The starting design was a 122-residue nanobody that could not be placed reliably on its target, odorant-binding protein 5 from Osmia. All structures and binding outcomes described here were predictions, with no laboratory measurements behind them.

Target sequence: MAVAINAEPDDVYLDLMKDQLIHCAKKNGLTEKTPKEIFYNELERGEEKASCLVECTMKLRSFIKDSKINLDNVQEFLKIVHADEPDLLKQKQKTAVDCFDKVKDIDGCKMAFSYVKCFMEN

Starting nanobody: QVQLQESGGGLVQAGGSLRLSCAVSGSSFYYLTMGWYRQAPGKQREFVASIKEFGSTNYRDSVKGRFTISRDNAKNTVYLQMNSLKPEDTAVYYCNALRKQYRGGYGSQDYWGQGTQVTVSS

Backbone model:
């Protein structure tokens, strides 16, 4: 793989979801910037605004179905991303389950943002 | 490599305020958990405050309500607002950055600044 020192782990998630994030950003009238800039600019304007961008993106990736986190699809995504990293995969899969339990009584955009925040921060 | 530069320390009367800044370069600021630690002469370095990439904060009990950590992702800077300062707050304050590894061969990495002196006179 030609990508070296500049490929960061968080960029992998955003890179794999970038088309969905850009689509959802354009749907909400946002400028064309990197996925990272789009997301963090919205976060700086307030969690409420970022939350619906996150929900839109997750729905397009089928991580949300019927107003709930689709944990099976999240777990399959993690298996693909961390295929060569079994200890890290196990850690991320546990975090995905723990965070699912934390948001089970929340709906909509709040649920989506709370899940991503929980998963990324833990 | 992540590089951290603290500023804003100095001498202040008890009851006064200071704002510490930590400028971050050499890597993406968005993915860092930022923190402040302090060390008084003859004591071990102790945790003061942290802020995760999505804004979750944690504080040492003795500073809760007096200190506020914040981050400005556009300026790649983390701040510590210190109000109602006490002589017991006198220490060298260190900025810390933690980069968690989500993929690849790198583990989590801590980065430290050089420290800035805060002296609170009675």
């Amino acid at each position: 793989m030609a990508v070296a020192i500049n490929a960061e782990p968080d960029d992998v998630y955003l890179d794999l979801m970038k088309d969905q994030l850009i689509h959802c950003a354009k749907k909400n009238g946002l400028t064309e910037k990197t996925p990272k800039e789009i997301f963090y600019n919205e976060l700086e304007r307030g969690e409420e605004k970022a939350s619906c961008l996150v929900e839109c993106t997750m729905k397009l990736r089928s991580f949300i179905k019927d107003s709930k986190i689709n944990l099976d699809n999240v777990q399959e995504f993690l298996k693909i991303v961390h295929a060569d990293e079994p200890d890290l995969l196990k850690q991320k899969q546990k975090t995905a389950v723990d965070c699912f339990d934390k948001v089970k009584d929340i709906d909509g955009c709040k649920m989506a943002f709370s899940y991503v925040k929980c998963f990324m921060e833990n | 490599q992540v590089q951290l530069q603290e500023s804003g320390g100095g001498l202040v009367q008890a009851g006064g305020s200071l704002r510490l800044s930590c400028a971050v370069s050499g890597s993406s600021f968005y993915y860092l958990t930022m923190g402040w630690y302090r060390q008084a002469p003859g004591k071990q370095r102790e945790f003061v405050a942290s802020i995760k990439e999505f804004g979750s904060t944690n504080y040492r009990d003795s500073v809760k309500g007096r200190f506020t950590i914040s981050r400005d992702n556009a300026k790649n800077t983390v701040y510590l607002q210190m109000n109602s300062l006490k002589p017991e707050d006198t220490a060298v304050y260190y900025c810390n950055a933690l980069r968690k590894q989500y993929r690849g061969g790198y583990g989590s990495q801590d980065y430290w600044g050089q420290g800035t002196q805060v002296t609170v006179s009675s």

Residues were numbered sequentially along each chain, not by an antibody scheme, and belong to the nanobody unless assigned to the target. Each variant was made from and compared with the best design so far, called the reference.

The first variant, E53->N/F54->R/Y102->I, replaced an acid in CDR2 and aromatic rings in CDR2 and CDR3, none with known partners. It underperformed in silico. Its placement stayed uncertain, so no contact explained the loss.

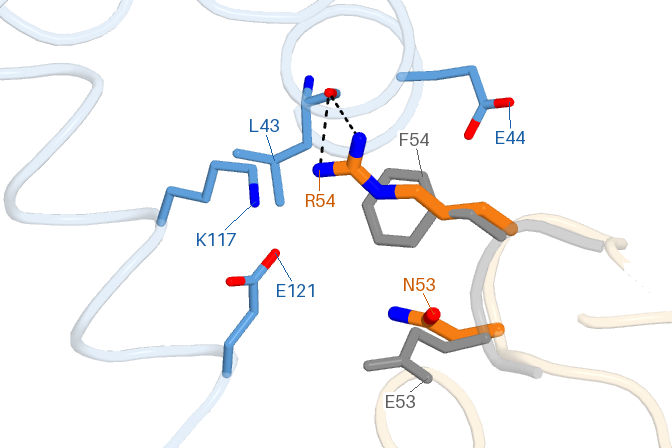
F54->R and E53->N (old side chains gray, new orange) are overlaid near target L43, E44, K117 and E121 (blue). Here and below, any dashes link polar atoms that lie close in one sampled model; a bond that most other predictions lack is treated as absent in the text.

Y30->E/Y31->R/K100->Q/Y102->I put opposite charges in place of two CDR1 tyrosines and took a lysine and a tyrosine from CDR3. The calculation disfavored it, and no clear binding mode emerged.

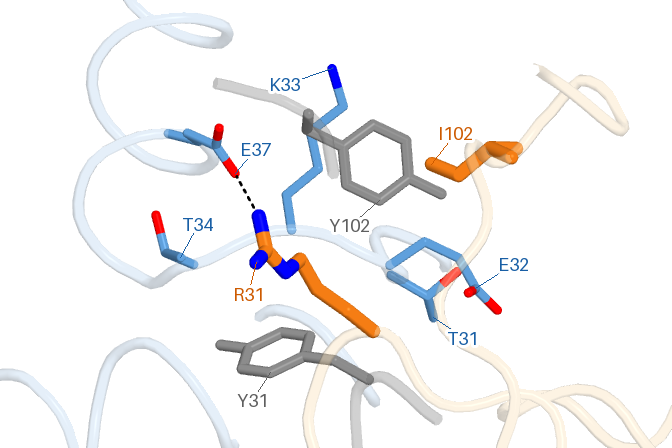
Y31->R and Y102->I are overlaid near target E32, K33 and E37.

Y30->G/Y31->R/Y102->G/R103->K replaced the same three tyrosines, two with glycine, and exchanged one basic residue for another. It was predicted to impair binding. Lost aromatic surface or floppier loops may have contributed, though the complex remained ill defined.

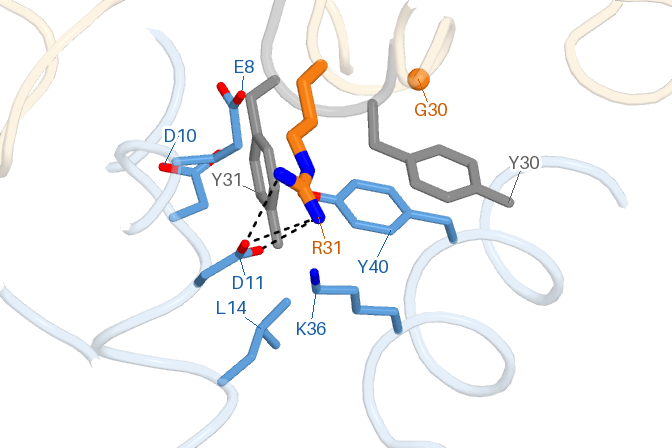
Y31->R and Y30->G appear with target E8, D10, D11, K36 and Y40.

F54->L/S56->T kept a hydrophobic group and a hydroxyl in CDR2 while altering the side-chain shapes. Predicted binding was essentially unchanged, the placement was still unresolved, and the pair was not adopted.

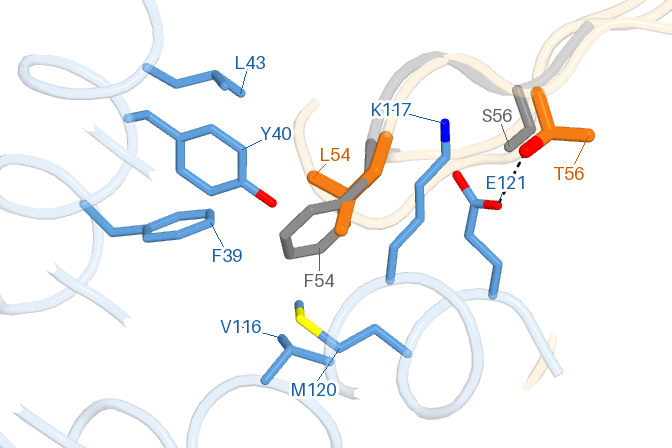
F54->L and S56->T appear with target Y40, K117, M120 and E121.

F54->Y/R99->K added a hydroxyl to the CDR2 ring and swapped a CDR3 arginine for lysine. This variant underperformed in silico, for no identifiable structural reason.

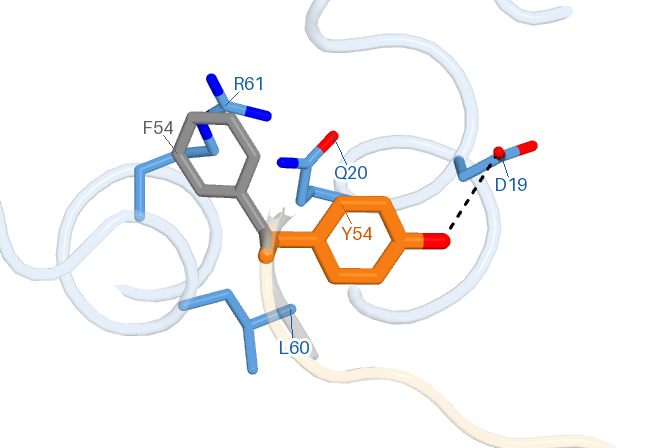
F54->Y is overlaid near target D19, Q20, L60 and R61.

Y30->D/S56->Q/Y102->D turned two tyrosines into aspartates and lengthened a polar CDR2 side chain. It was disfavored by the calculation. Repulsion from the target's many acids was plausible, but there was no dependable pose to check.

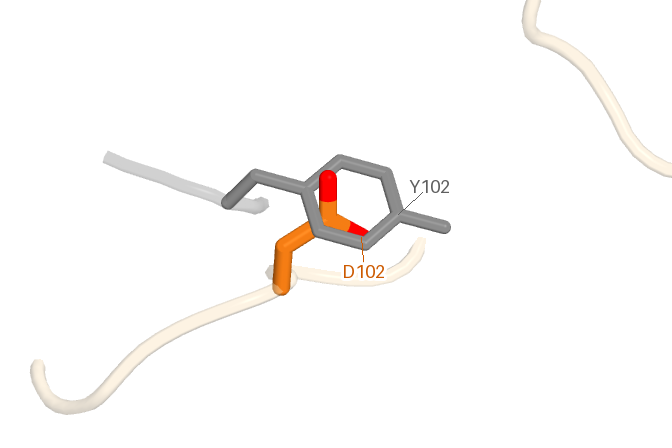
Y102->D is shown overlaid, with no target residue near enough to draw.

S28->F/F54->W/R103->P enlarged side chains in CDR1 and CDR2 and put a proline into CDR3. Binding was predicted to suffer, and the still uncertain placement left the cause open.

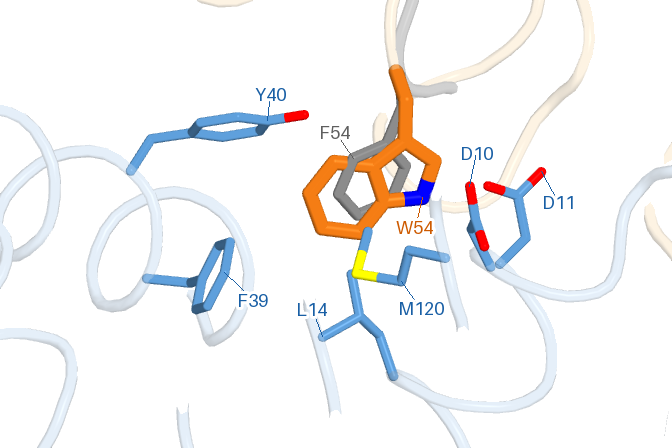
F54->W is overlaid near target L14, F39, Y40 and M120.

E53->Q/F54->L/S56->T combined the earlier CDR2 pair with an acid-to-amide mutation. It outperformed the starting design in silico and became the reference, now with a defined pose. Q53 hydrogen-bonded to target D10 and the backbone of target M120. L54 nestled among target F39, Y40, K117, M120 and E121, while its backbone and both the backbone and hydroxyl of T56 hydrogen-bonded to target E121. Since the pair alone had been neutral, E53->Q made the difference in this background, probably by removing a negative charge near target D10 and E121.

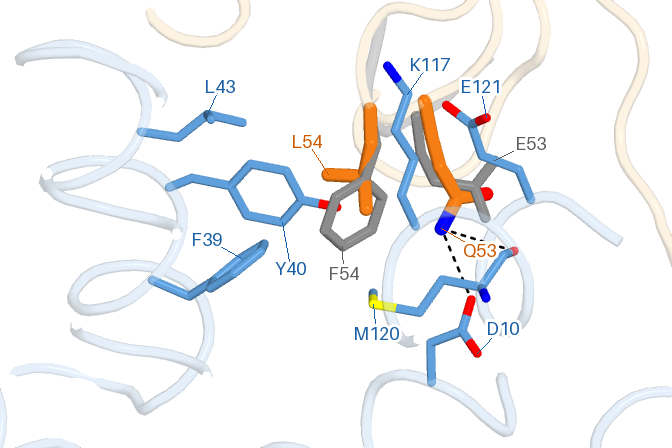
F54->L and E53->Q appear with target D10, Y40, M120 and E121.

Y30->M/T56->I replaced a ring resting against target K36 and Y40 and the threonine bonded to target E121. It was predicted to impair binding severely. The defined pose disappeared, perhaps because isoleucine has no hydroxyl to offer the glutamate, although the two mutations were not separated.

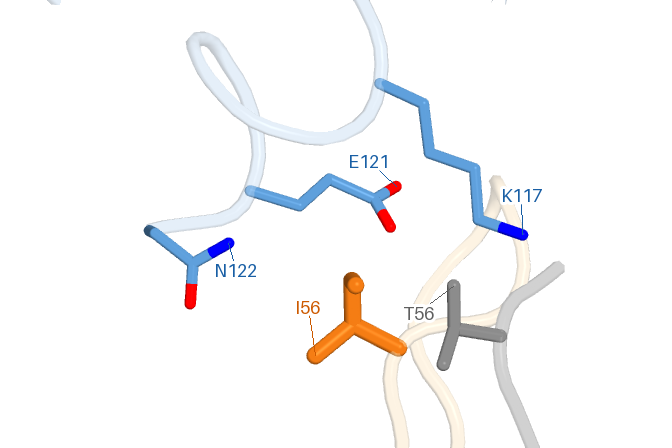
T56->I appears with target K117, E121 and N122.

S28->P/M34->I/L54->F/T56->S changed two residues without lasting target contacts and reverted two that gripped target E121. The calculation disfavored it, and the placement became uncertain. Leucine and threonine may have fitted this site better, but the other mutations could also have distorted CDR1.

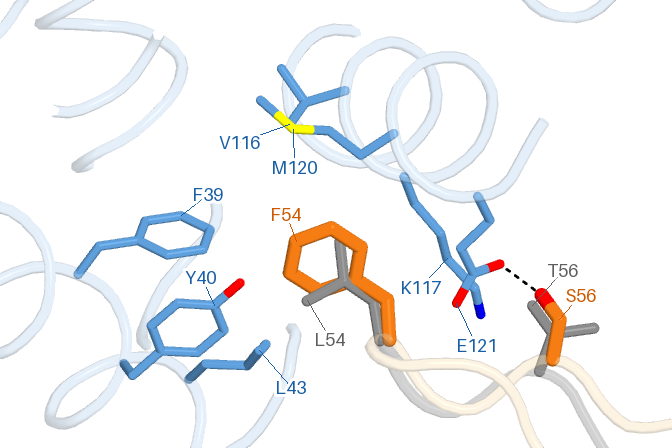
L54->F and T56->S appear with target F39, Y40, M120 and E121.

Y102->R/D110->N replaced a tyrosine lying against target P9 and L88 and an aspartate with no stable partner. It was predicted to improve binding and was carried forward. R102 only grazed target I5, A7, E8 and P9, and K100 lost a hydrogen bond to the backbone of target N122. The contacts thus did not explain the gain, which may have come from a more positive loop facing an acidic surface.

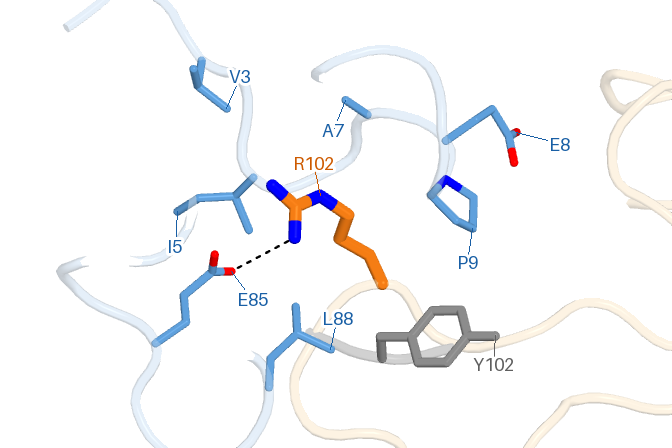
Y102->R appears with target I5, A7, E8, P9 and L88.

Y30->N/Y31->V/L54->S/R99->G shortened four interface residues. Y30 had leaned on target K36 and Y40, Y31 had hydrogen-bonded to target D11, L54 had covered the patch around target M120, and R99 had formed a salt bridge with target E8. The variant underperformed badly in silico. It had no settled pose, presumably because packing and polar bonds were removed across all three loops.

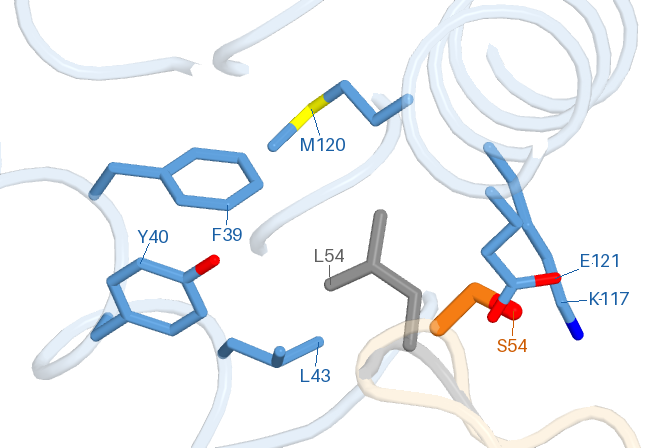
L54->S is overlaid near target F39, Y40, K117 and M120.

Y30->R/R102->Y exchanged the ring beside target K36 and Y40 for arginine and reverted the arginine skimming the target's N-terminal segment. Predicted binding hardly moved, so the reference stood. R30 still met target Y40, and Y102 met target P9. Nearby, Y31 gained a hydrogen bond to target K36, while Q53 traded its bond to target D10 for one to the backbone of target M120. Net charge was conserved, and the local changes may have offset one another.

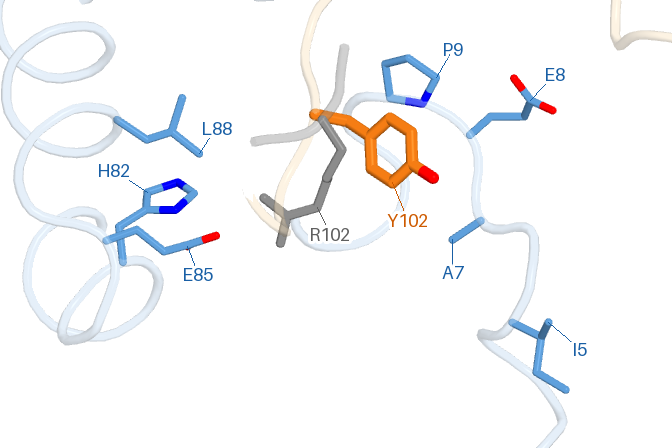
R102->Y appears with target E8, P9 and L88.

Q101->R/G105->A/Y106->P/Q109->E altered four CDR3 residues, of which only Y106 had brushed the target, at D87. The calculation favored this variant, which became the reference. R101 formed a salt bridge with target D87 and lay against target L88, A105 lightly touched target N6, and P106 and E109 found no steady partner. The unchanged R103 gained a salt bridge to target D84 and a main-chain hydrogen bond with target N6. Better charge pairing with this acidic stretch was the likely cause, though no mutation was tested alone.

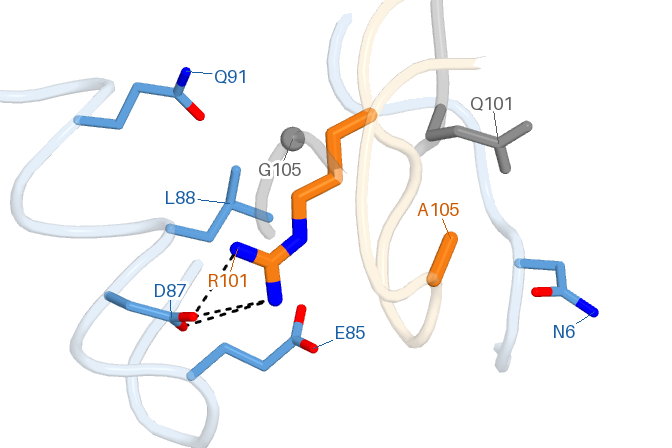
Q101->R and G105->A appear with target N6, D87 and L88.

Y30->R/Y31->W/K52->H/R103->Q involved all three loops. Y30 had contacted target K36 and Y40, Y31 had hydrogen-bonded to target D11 and K36, and K52 to target N122, while R103 had paired with target D84 and E85. The variant was strongly disfavored by the calculation and could no longer be placed reliably. Because Y30->R had been tolerated in another combination, suspicion fell on the others, including the loss of the R103 charge.

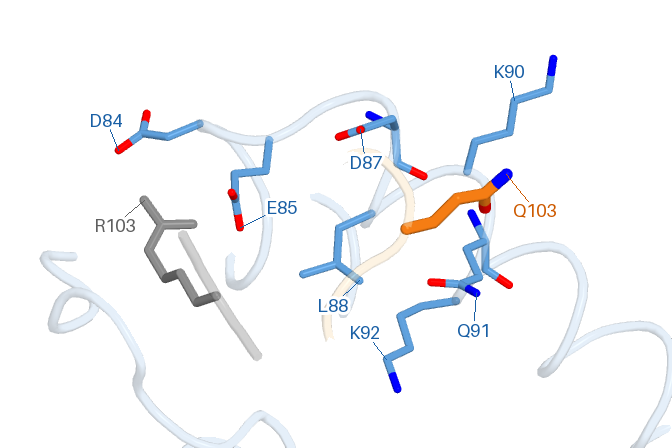
R103->Q is overlaid near target D84, E85 and D87.

Y31->F/G104->M removed the hydroxyl bonded to target D11 and K36 and added a side chain where glycine's backbone had bonded to target E85. It outperformed the reference in silico and replaced it. F31 lay against target E8, D10, D11, L14 and K36, while M104 kept the backbone bond and added packing with target I5, D84 and E85. The extra buried surface may have outweighed the lost hydrogen bonds.

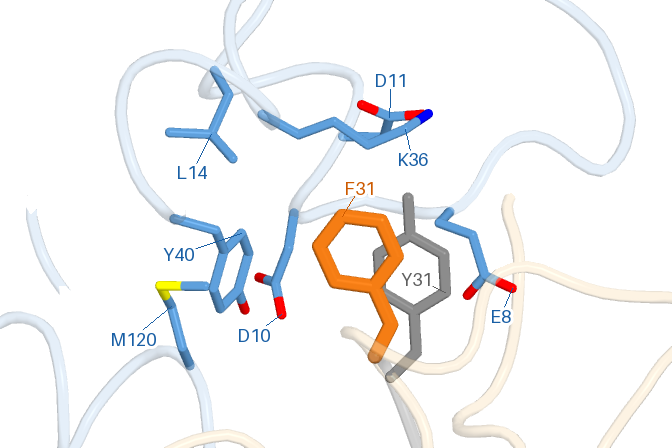
Y31->F appears with target E8, D10, D11, L14 and K36.

F29->L/F31->Y/L98->E changed two residues lacking persistent target contacts and returned the hydroxyl to the ring beside target D11 and K36. It was predicted to improve binding and was kept. Y31 regained both hydrogen bonds, whereas L29 and E98 still had no steady partners. Y30 and framework N73 gained hydrogen bonds to target E44, and Q53 lost its bond to target D10. The added polar bonds plausibly helped, but indirect effects on loop shape could not be excluded.

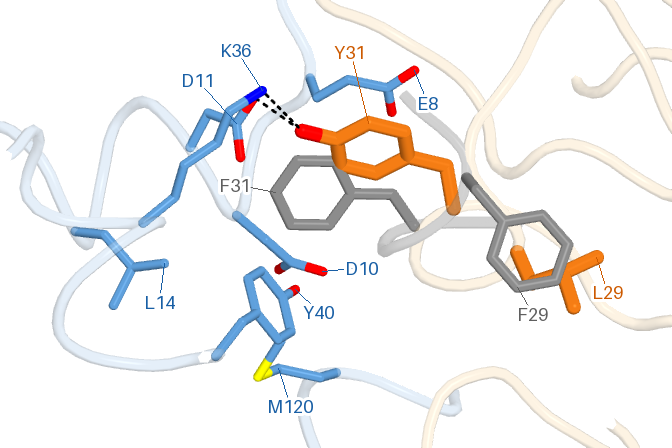
F31->Y and F29->L appear with target E8, D11, K36 and Y40.

This variant was the best overall, with a confidently modelled interface and far better predicted binding than the starting design.

Final nanobody: QVQLQESGGGLVQAGGSLRLSCAVSGSSLYYLTMGWYRQAPGKQREFVASIKQLGTTNYRDSVKGRFTISRDNAKNTVYLQMNSLKPEDTAVYYCNAERKRRRMAPGSENYWGQGTQVTVSS

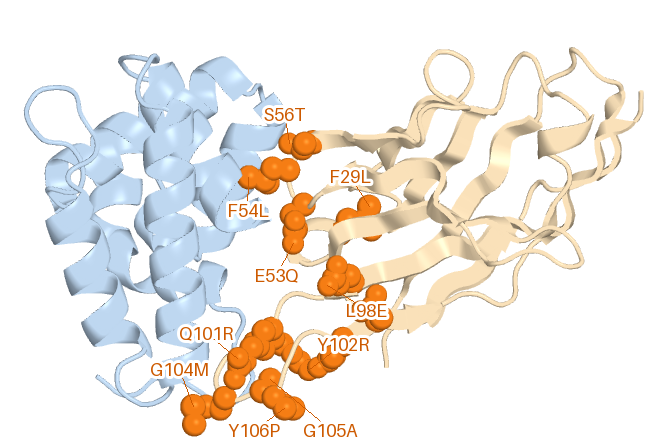
The final complex is shown with the target pale blue, the nanobody pale orange and side chains that differ from the start as orange spheres.

The predictions favored a binder that met this largely acidic site with all three loops. In CDR2, that meant neutral glutamine at 53, leucine at 54 against target K117 and M120, and threonine at 56, whose hydroxyl joined the backbone of residues 54 to 56 in holding target E121. K52 added a bond to target N122. In CDR1, the preferred design had tyrosine at 30 for target Y40 and E44, and at 31 for target D11 and K36, although arginine at 30 and phenylalanine at 31 were each accommodated in some combinations.

In CDR3, the calculation favored a basic run followed by a hydrophobic residue. R99 paired with target E8, K100 with target D10, and R103 with target D84 and E85, while R101, R102 and M104 supplied packing. The predictions argued against an acid at 53 and against combinations that removed the hydroxyl at 56, shrank the side chains at 31 and 54, or took the charge from 99 or 103. Positive charge alone did not suffice, and new acids appeared in favored variants only at positions without steady target contact.